The target is a C-type lectin domain-containing protein from Scleropages formosus.

Target sequence: MTLMLFLFDSWNPCFKFLHLYLPADLCGPCPWGWQRLNSKCYYISKHGKLHWDDSKQYCSKHRAHLVIINSEEEKNFINKHITRDYWIGLYREARMSAWTWVDNTPLGENRFWQKGQPDNRYHYEECAISNAAGWKSKNCYSDSFWVCETEALIF

Starting binder sequence: PPRGFDEIENPDDLTDEQIEMFGHAIEDDDDAPAEDLAIVRTYDKSDPESRERQKQLLLRRAQERRRRRQQ

A model of the two together, with the target as the first chain:
Amino acid sequence: MTLMLFLFDSWNPCFKFLHLYLPADLCGPCPWGWQRLNSKCYYISKHGKLHWDDSKQYCSKHRAHLVIINSEEEKNFINKHITRDYWIGLYREARMSAWTWVDNTPLGENRFWQKGQPDNRYHYEECAISNAAGWKSKNCYSDSFWVCETEALIF
Amino acid sequence: PPRGFDEIENPDDLTDEQIEMFGHAIEDDDDAPAEDLAIVRTYDKSDPESRERQKQLLLRRAQERRRRRQQ
Repeated sequence: MTLMLFLFDSWNPCFKFLHLYLPADLCGPCPWGWQRLNSKCYYISKHGKLHWDDSKQYCSKHRAHLVIINSEEEKNFINKHITRDYWIGLYREARMSAWTWVDNTPLGENRFWQKGQPDNRYHYEECAISNAAGWKSKNCYSDSFWVCETEALIF
Repeated sequence: PPRGFDEIENPDDLTDEQIEMFGHAIEDDDDAPAEDLAIVRTYDKSDPESRERQKQLLLRRAQERRRRRQQ
């Protein structure tokens, strides 16, 4: 028996309840339209722009978070899919404060700032974007595309 | 962070810091219309007319964003 509900849901063939009744190879590890790298899935926004906080909330509503970039492999993978400025899950509380990921861990050794970034000339650049050149500090109330990240479903 | 941009209802409730911060956000926006950029790039906090122009710009953009969210 095939449940028609699978056809209209981004996780339709991978519905958590229904994976017990379908072969595991019919369930993808990521929601439809999300990109996979290793054990992670990434949503790369295509339509509309949001402030950083709204982007964070969007990701949370989809059981994800703004992307946390921990390796050059991850950075390069994301860069293949972005063409403009995209919010990442990096922020600071004030102009001179340390940068923090949305999971409350501090920014570590893997730092991919563009030359001369982050910019400390303004009081208002407390969020970070990524583009093809790397990371750049930006006003959190600017409009940008965004990248969400979540764990892949691996059976 | 300060209250969200979309919550601007009365521009006279904006603090000087909010006017500057939200104006900078427009200046930092790659897609901002040229007329909006002209207002924020010439902003002078010592000029009441400049402050009023920027407050009205911020209200208009907040109203536009609220309308888009409702559709």

Every structure and outcome here is computed, and none has been confirmed by experiment.

Would F22L/H24R strengthen how the binder grips the target?

Prediction: No, it weakens the grip. Both positions lie in the binder's first helix. L22 still rests against target Y141, as F22 does. H24, however, packs against target Y124, E125 and N139 and hydrogen-bonds to N139, whereas R24 lies only against Y122. Losing the histidine's fit is a plausible cause, though the two substitutions cannot be separated. The starting binder remains the working design.

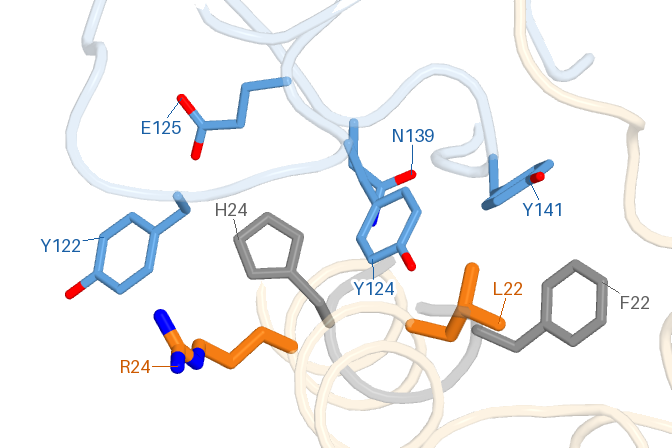
F22L and H24R near target Y122, Y124, E125, N139 and Y141, with old side chains gray, new ones orange and target residues blue. The close-ups each come from a single predicted structure, whose polar contacts are dashed; the text follows the consensus of the predictions, so the two can differ.

Is the P33D variant worse at binding than the working design?

Prediction: No, they are comparable. Neither proline nor aspartate at this loop position keeps in contact with the target. Elsewhere, binder D30 gains a salt bridge to target K49 while binder D28 loses a hydrogen bond to target S142, among changes that may offset one another. The substitution is not kept.

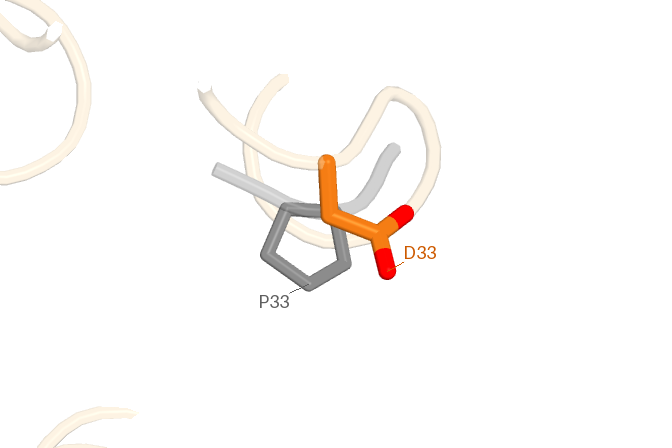
P33D, with no target residue close enough to show.

Compared with the working design, does D6F/E20K improve binding?

Prediction: No, binding is on a par. Replacing D6, in the binder's opening loop, removes a negative charge near target D54, but the phenylalanine only grazes target Y141. In the first helix, K20 gives up the hydrogen bond from E20 to target Y124. The binder shifts and its E17 bonds to Y124 instead, which may compensate. The working design stays.

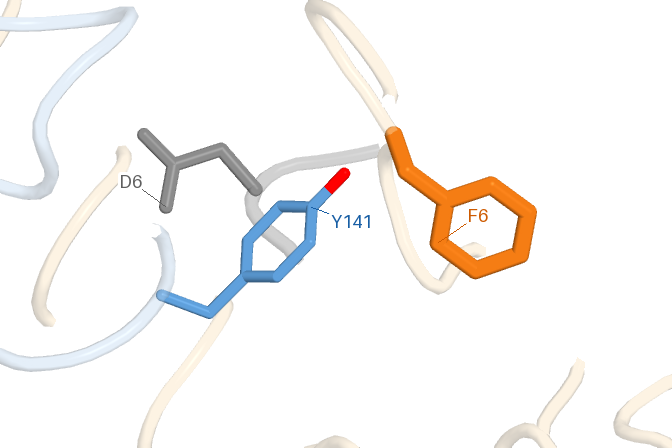
D6F near target Y141, with the old binder laid onto the new pose.

Is the H24L variant an improvement on the working design?

Prediction: No, a step backward. The binder no longer has a reliably modelled position on the target. Leucine offers bulk but cannot reproduce the histidine's flat ring or its hydrogen bond to target N139. This lone substitution suggests that the partly polar patch around target E125 and N139 needs more than hydrophobic packing. H24 stays.

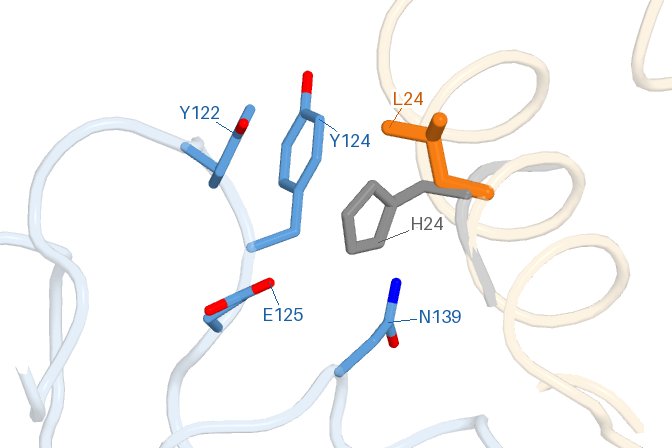
H24L near target Y122, Y124, E125 and N139.

True or false: with P2F/R69H, the binder no longer binds as well as the working design.

Prediction: False; it binds about as well. P2, in the opening loop, hydrogen-bonds to target Y141 through its backbone, while F2 merely brushes that residue. In the third helix, H69 trades the arginine's salt bridge to target D54 for light contact with target L50 and D54. Neither original interaction seems essential in this design, but the pair is not kept.

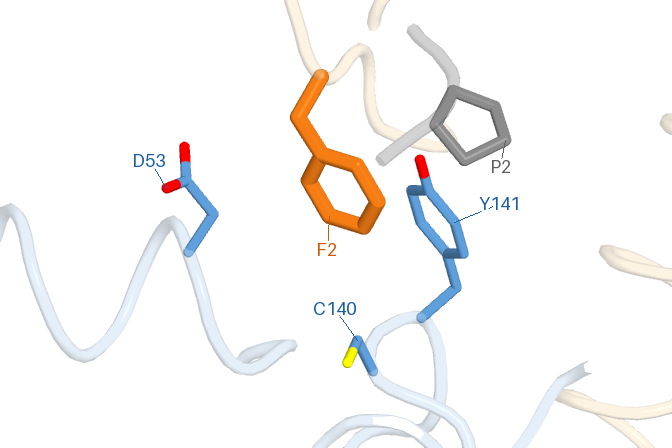
P2F near target D53, C140 and Y141, with the old binder laid onto the new pose.

Would F22S tighten the binder's hold on the target?

Prediction: No, it weakens the hold greatly. F22 packs against the ring of target Y141, and with serine the complex has no dependable arrangement. A small polar side chain probably cannot cover the tyrosine as phenylalanine does, or as leucine does in F22L/H24R. F22 stays.

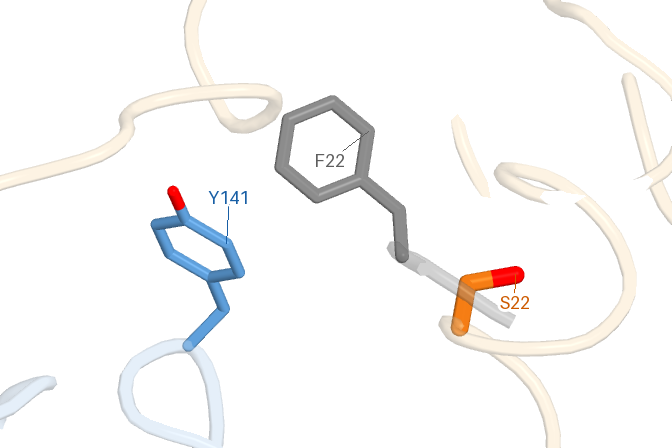
F22S near target Y141.

Does the F5I/D28Q variant bind less well than the working design?

Prediction: No, it binds better. D28, in the first helix, holds a negative charge close to target E125. Neutral Q28 hydrogen-bonds to that glutamate instead, keeping the packing on target K138 and the bond to the target N139 backbone, though not the bond to target S142. Binder D30 also gains salt bridges to target K49 and R84. In the opening loop, I5 loses the phenylalanine's contact with target H51. Relief of charge repulsion is the likeliest explanation, although neither substitution is tested alone. This variant becomes the working design.

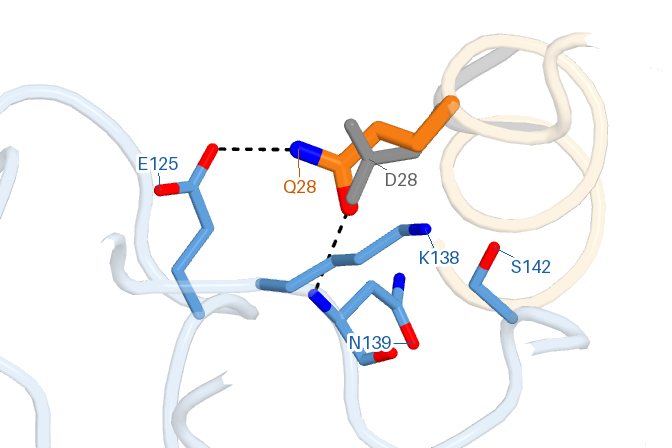
D28Q near target E125, K138, N139 and S142.

Set against the working design, does H24F/A25V improve binding?

Prediction: No, binding declines sharply. No trustworthy placement of the binder emerges. Phenylalanine retains a ring at position 24 but cannot form the histidine's hydrogen bond to target N139. Next door, A25 sits against target N139, Y141 and S142, where a branched valine may not fit. Either substitution could be responsible, and neither is kept.

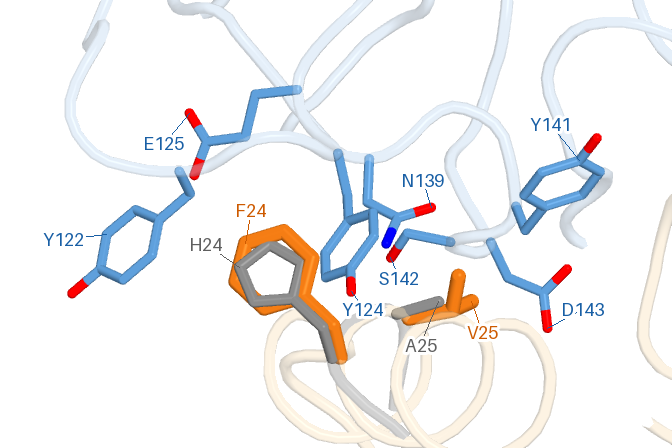
H24F and A25V near target Y122, Y124, E125, N139, Y141, S142 and D143, with the variant laid onto the earlier design's pose.

Does the V40I/Q70A variant improve on the working design?

Prediction: Yes, it is an improvement. Position 40, in the second helix, and position 70, in the third, have no lasting target contact before or after. At the interface, binder H24 gains a hydrogen bond to target E125, and the backbone of binder Q28 gains one to target K138. Better internal packing or helix stability might contribute, but the contacts do not reveal how. Both substitutions join the working design.

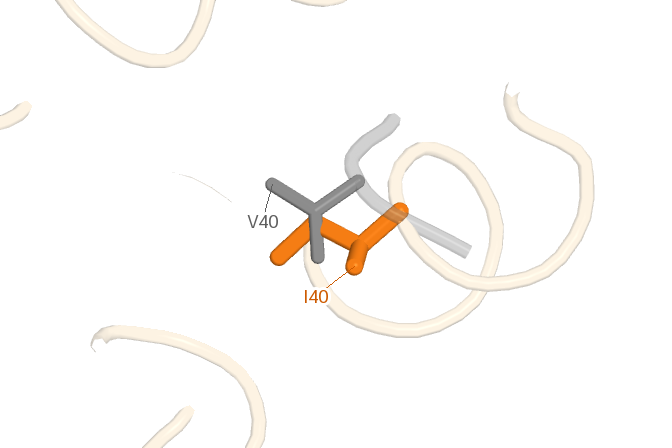
V40I, with no target residue near enough to appear.

True or false: A25T leaves the binder holding the target less well than the working design does.

Prediction: True, it binds less well. A25 nestles against target N139, Y141 and S142, with a backbone hydrogen bond to S142. T25 only skims N139 and S142. The binder moves, and its M21 and F22 both come off target Y141 as its R3 moves in. The larger, branched side chain probably stops the helix from seating closely. A25 stays.

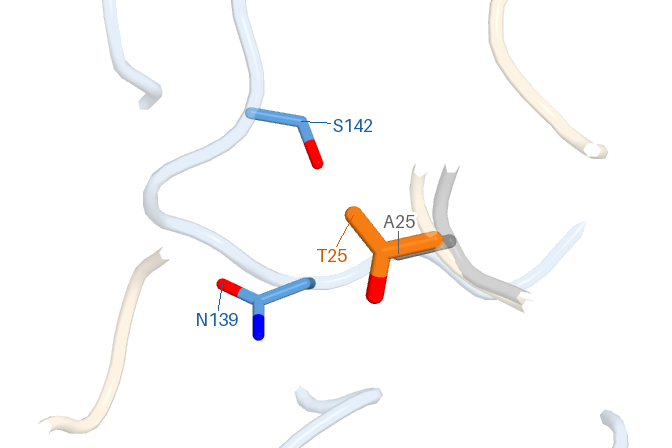
A25T near target N139 and S142, with the old binder laid onto the new pose.

Would A32T give the binder a firmer grip?

Prediction: Yes, it strengthens binding greatly. Neither residue at position 32, in the loop after the first helix, makes steady contact with the target, yet the neighbors rearrange. Binder D29 exchanges its salt bridge to target K49 for hydrogen bonds to target S142 and the D143 backbone. Binder R65 bonds to the target Y141 backbone, while binder D31 lets go of target R84. Threonine may favor a loop shape that fits this stretch of the target better. A32T is carried forward.

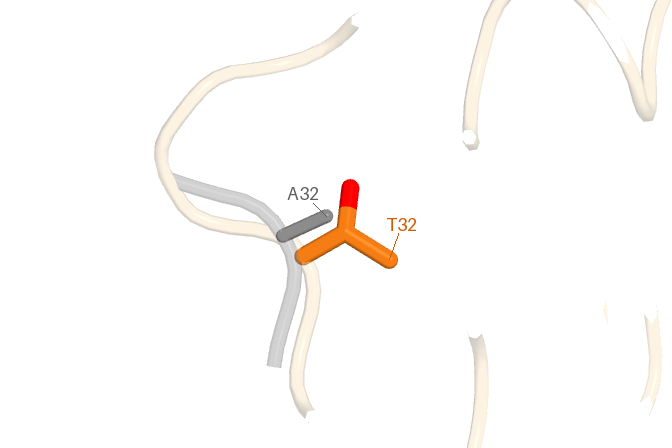
A32T, with no target residue close enough to show.

Is the R3A variant a poorer binder than the working design?

Prediction: Yes, much poorer. R3, in the opening loop, only brushes target H51 and Y141, and A3 brushes Y141 alone. That small local change hardly explains the outcome. However, the hydrogen bonds that binder D29 and R65 gain with A32T disappear, and the earlier salt bridges return. The arginine may support the better arrangement indirectly, and it stays.

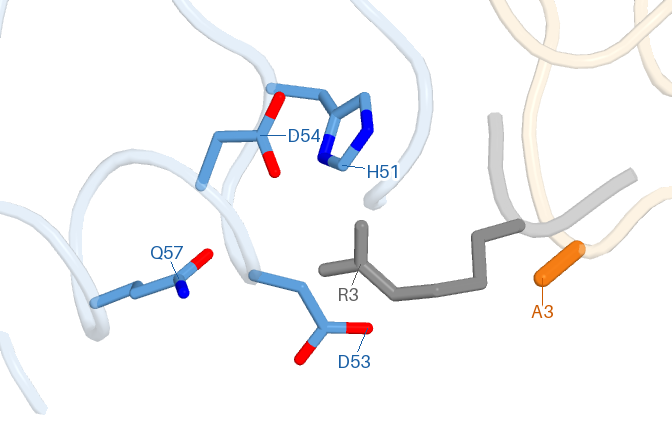
R3A near target H51, D53, D54 and Q57.

Relative to the working design, does D29R/R69A improve binding?

Prediction: No, binding falls steeply. The modelled binder finds no convincing position. Arginine at loop position 29 might seem suited to the acidic target D143, but it cannot accept hydrogen bonds from target S142 and the D143 backbone as aspartate can. Alanine at 69 removes a side chain that packs on target L50 and forms salt bridges with target D54 and D143. Either loss could matter, and both substitutions are dropped.

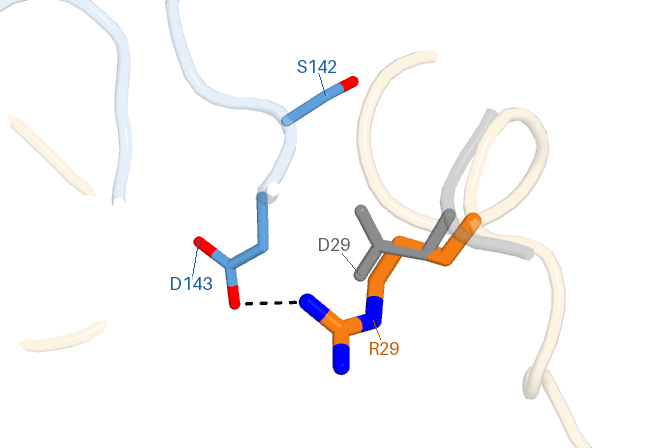
D29R near target S142 and D143.

Is the E17D/A25I variant a step up from the working design?

Prediction: No, it is a large step backward. In the first helix, the shorter D17 loses a faint contact with target Y124. Of the alanine's partners, I25 packs only against target N139. The binder shifts, and its M21 loses both its packing on target Y141 and its backbone bond to N139. E17D may contribute, but crowding at position 25 would fit the threonine and valine variants too. The working design stays.

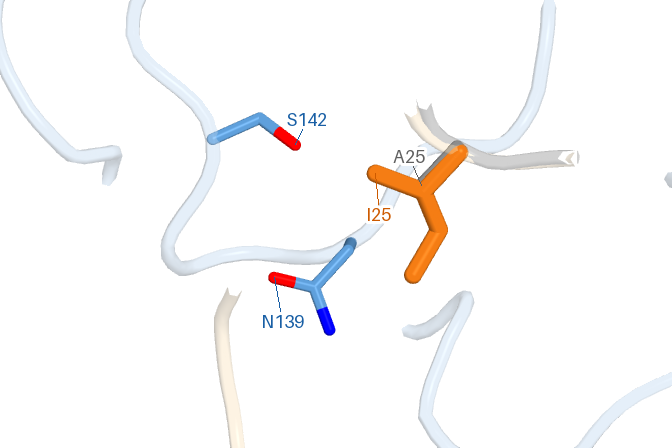
A25I near target N139 and S142, with the old binder laid onto the new pose.

True or false: with Q28D/A70Q, the binder no longer matches the working design's binding.

Prediction: True, it binds far less well. Both substitutions restore starting residues. D28 again puts a negative charge beside target E125 in place of the glutamine's hydrogen bond, and binder A25 loses its packing on target S142. Position 70 remains clear of the target. Repulsion at position 28 agrees with the F5I/D28Q result, although A70Q also undoes part of a favorable pair. Q28 and A70 stay.

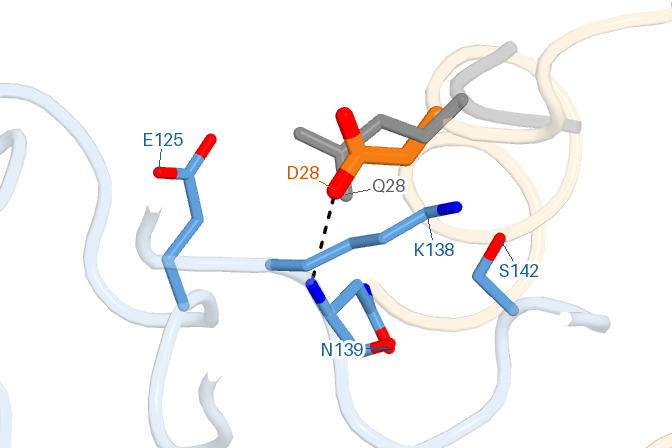
Q28D near target E125, K138, N139 and S142.

Would D31M/R68Q strengthen the binder's hold?

Prediction: No, it weakens the hold considerably. Loop residue D31 lightly touches target K49, and R68, in the third helix, lightly touches target D143. Neither replacement keeps a steady contact. Such slight contacts do not explain so large a drop, though each substitution removes a charge opposite to its target neighbor's, so longer-range attraction may be lost. Neither is kept.

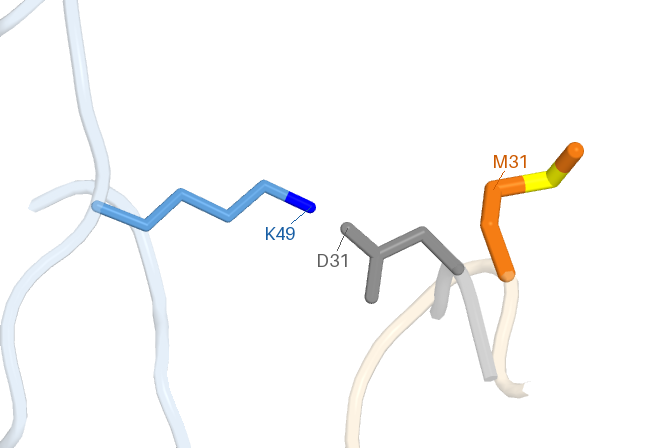
D31M near target K49.

The best design overall carries F5I/D28Q/A32T/V40I/Q70A and is predicted to bind far better than the starting binder, with a confidently modelled interface.

Final binder sequence: PPRGIDEIENPDDLTDEQIEMFGHAIEQDDDTPAEDLAIIRTYDKSDPESRERQKQLLLRRAQERRRRRAQ

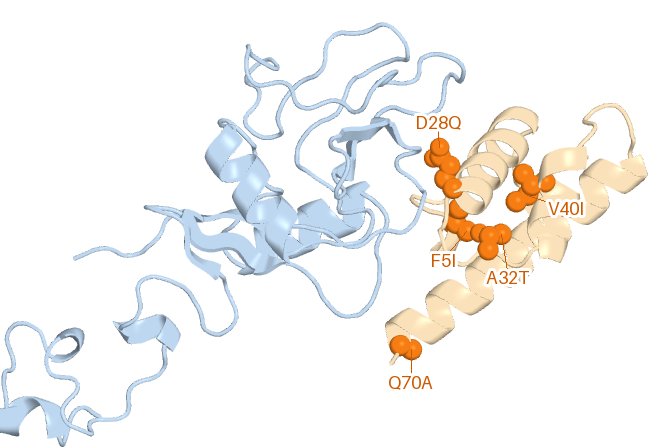
The final complex, with the target pale blue, the binder pale orange and side chains that differ from the start shown as orange spheres.

The predictions favor a binder whose first helix lies close against target Y124, E125 and the stretch from K138 to D143. On the binder, M21 and F22 supply hydrophobic cover for target Y141, and H24 combines packing with hydrogen bonds to target E125 and N139. Position 25 does best as a small alanine, and position 28 as a neutral hydrogen-bonding glutamine. In the following loop, binder D29 bonds to target S142 and the D143 backbone, while binder D30 pairs with target K49 and R84. From the third helix, binder R65 and R69 meet target D143, with R69 also reaching target D54.

The predictions argue against a small polar residue at binder position 22, a purely hydrophobic one at 24 and branched bulk at 25. Less directly, they discourage a negative charge at 28 and the joint removal of charges at 31 and 68. They also favor keeping binder R3 and T32, which seem to shape the interface while making little or no contact with the target themselves.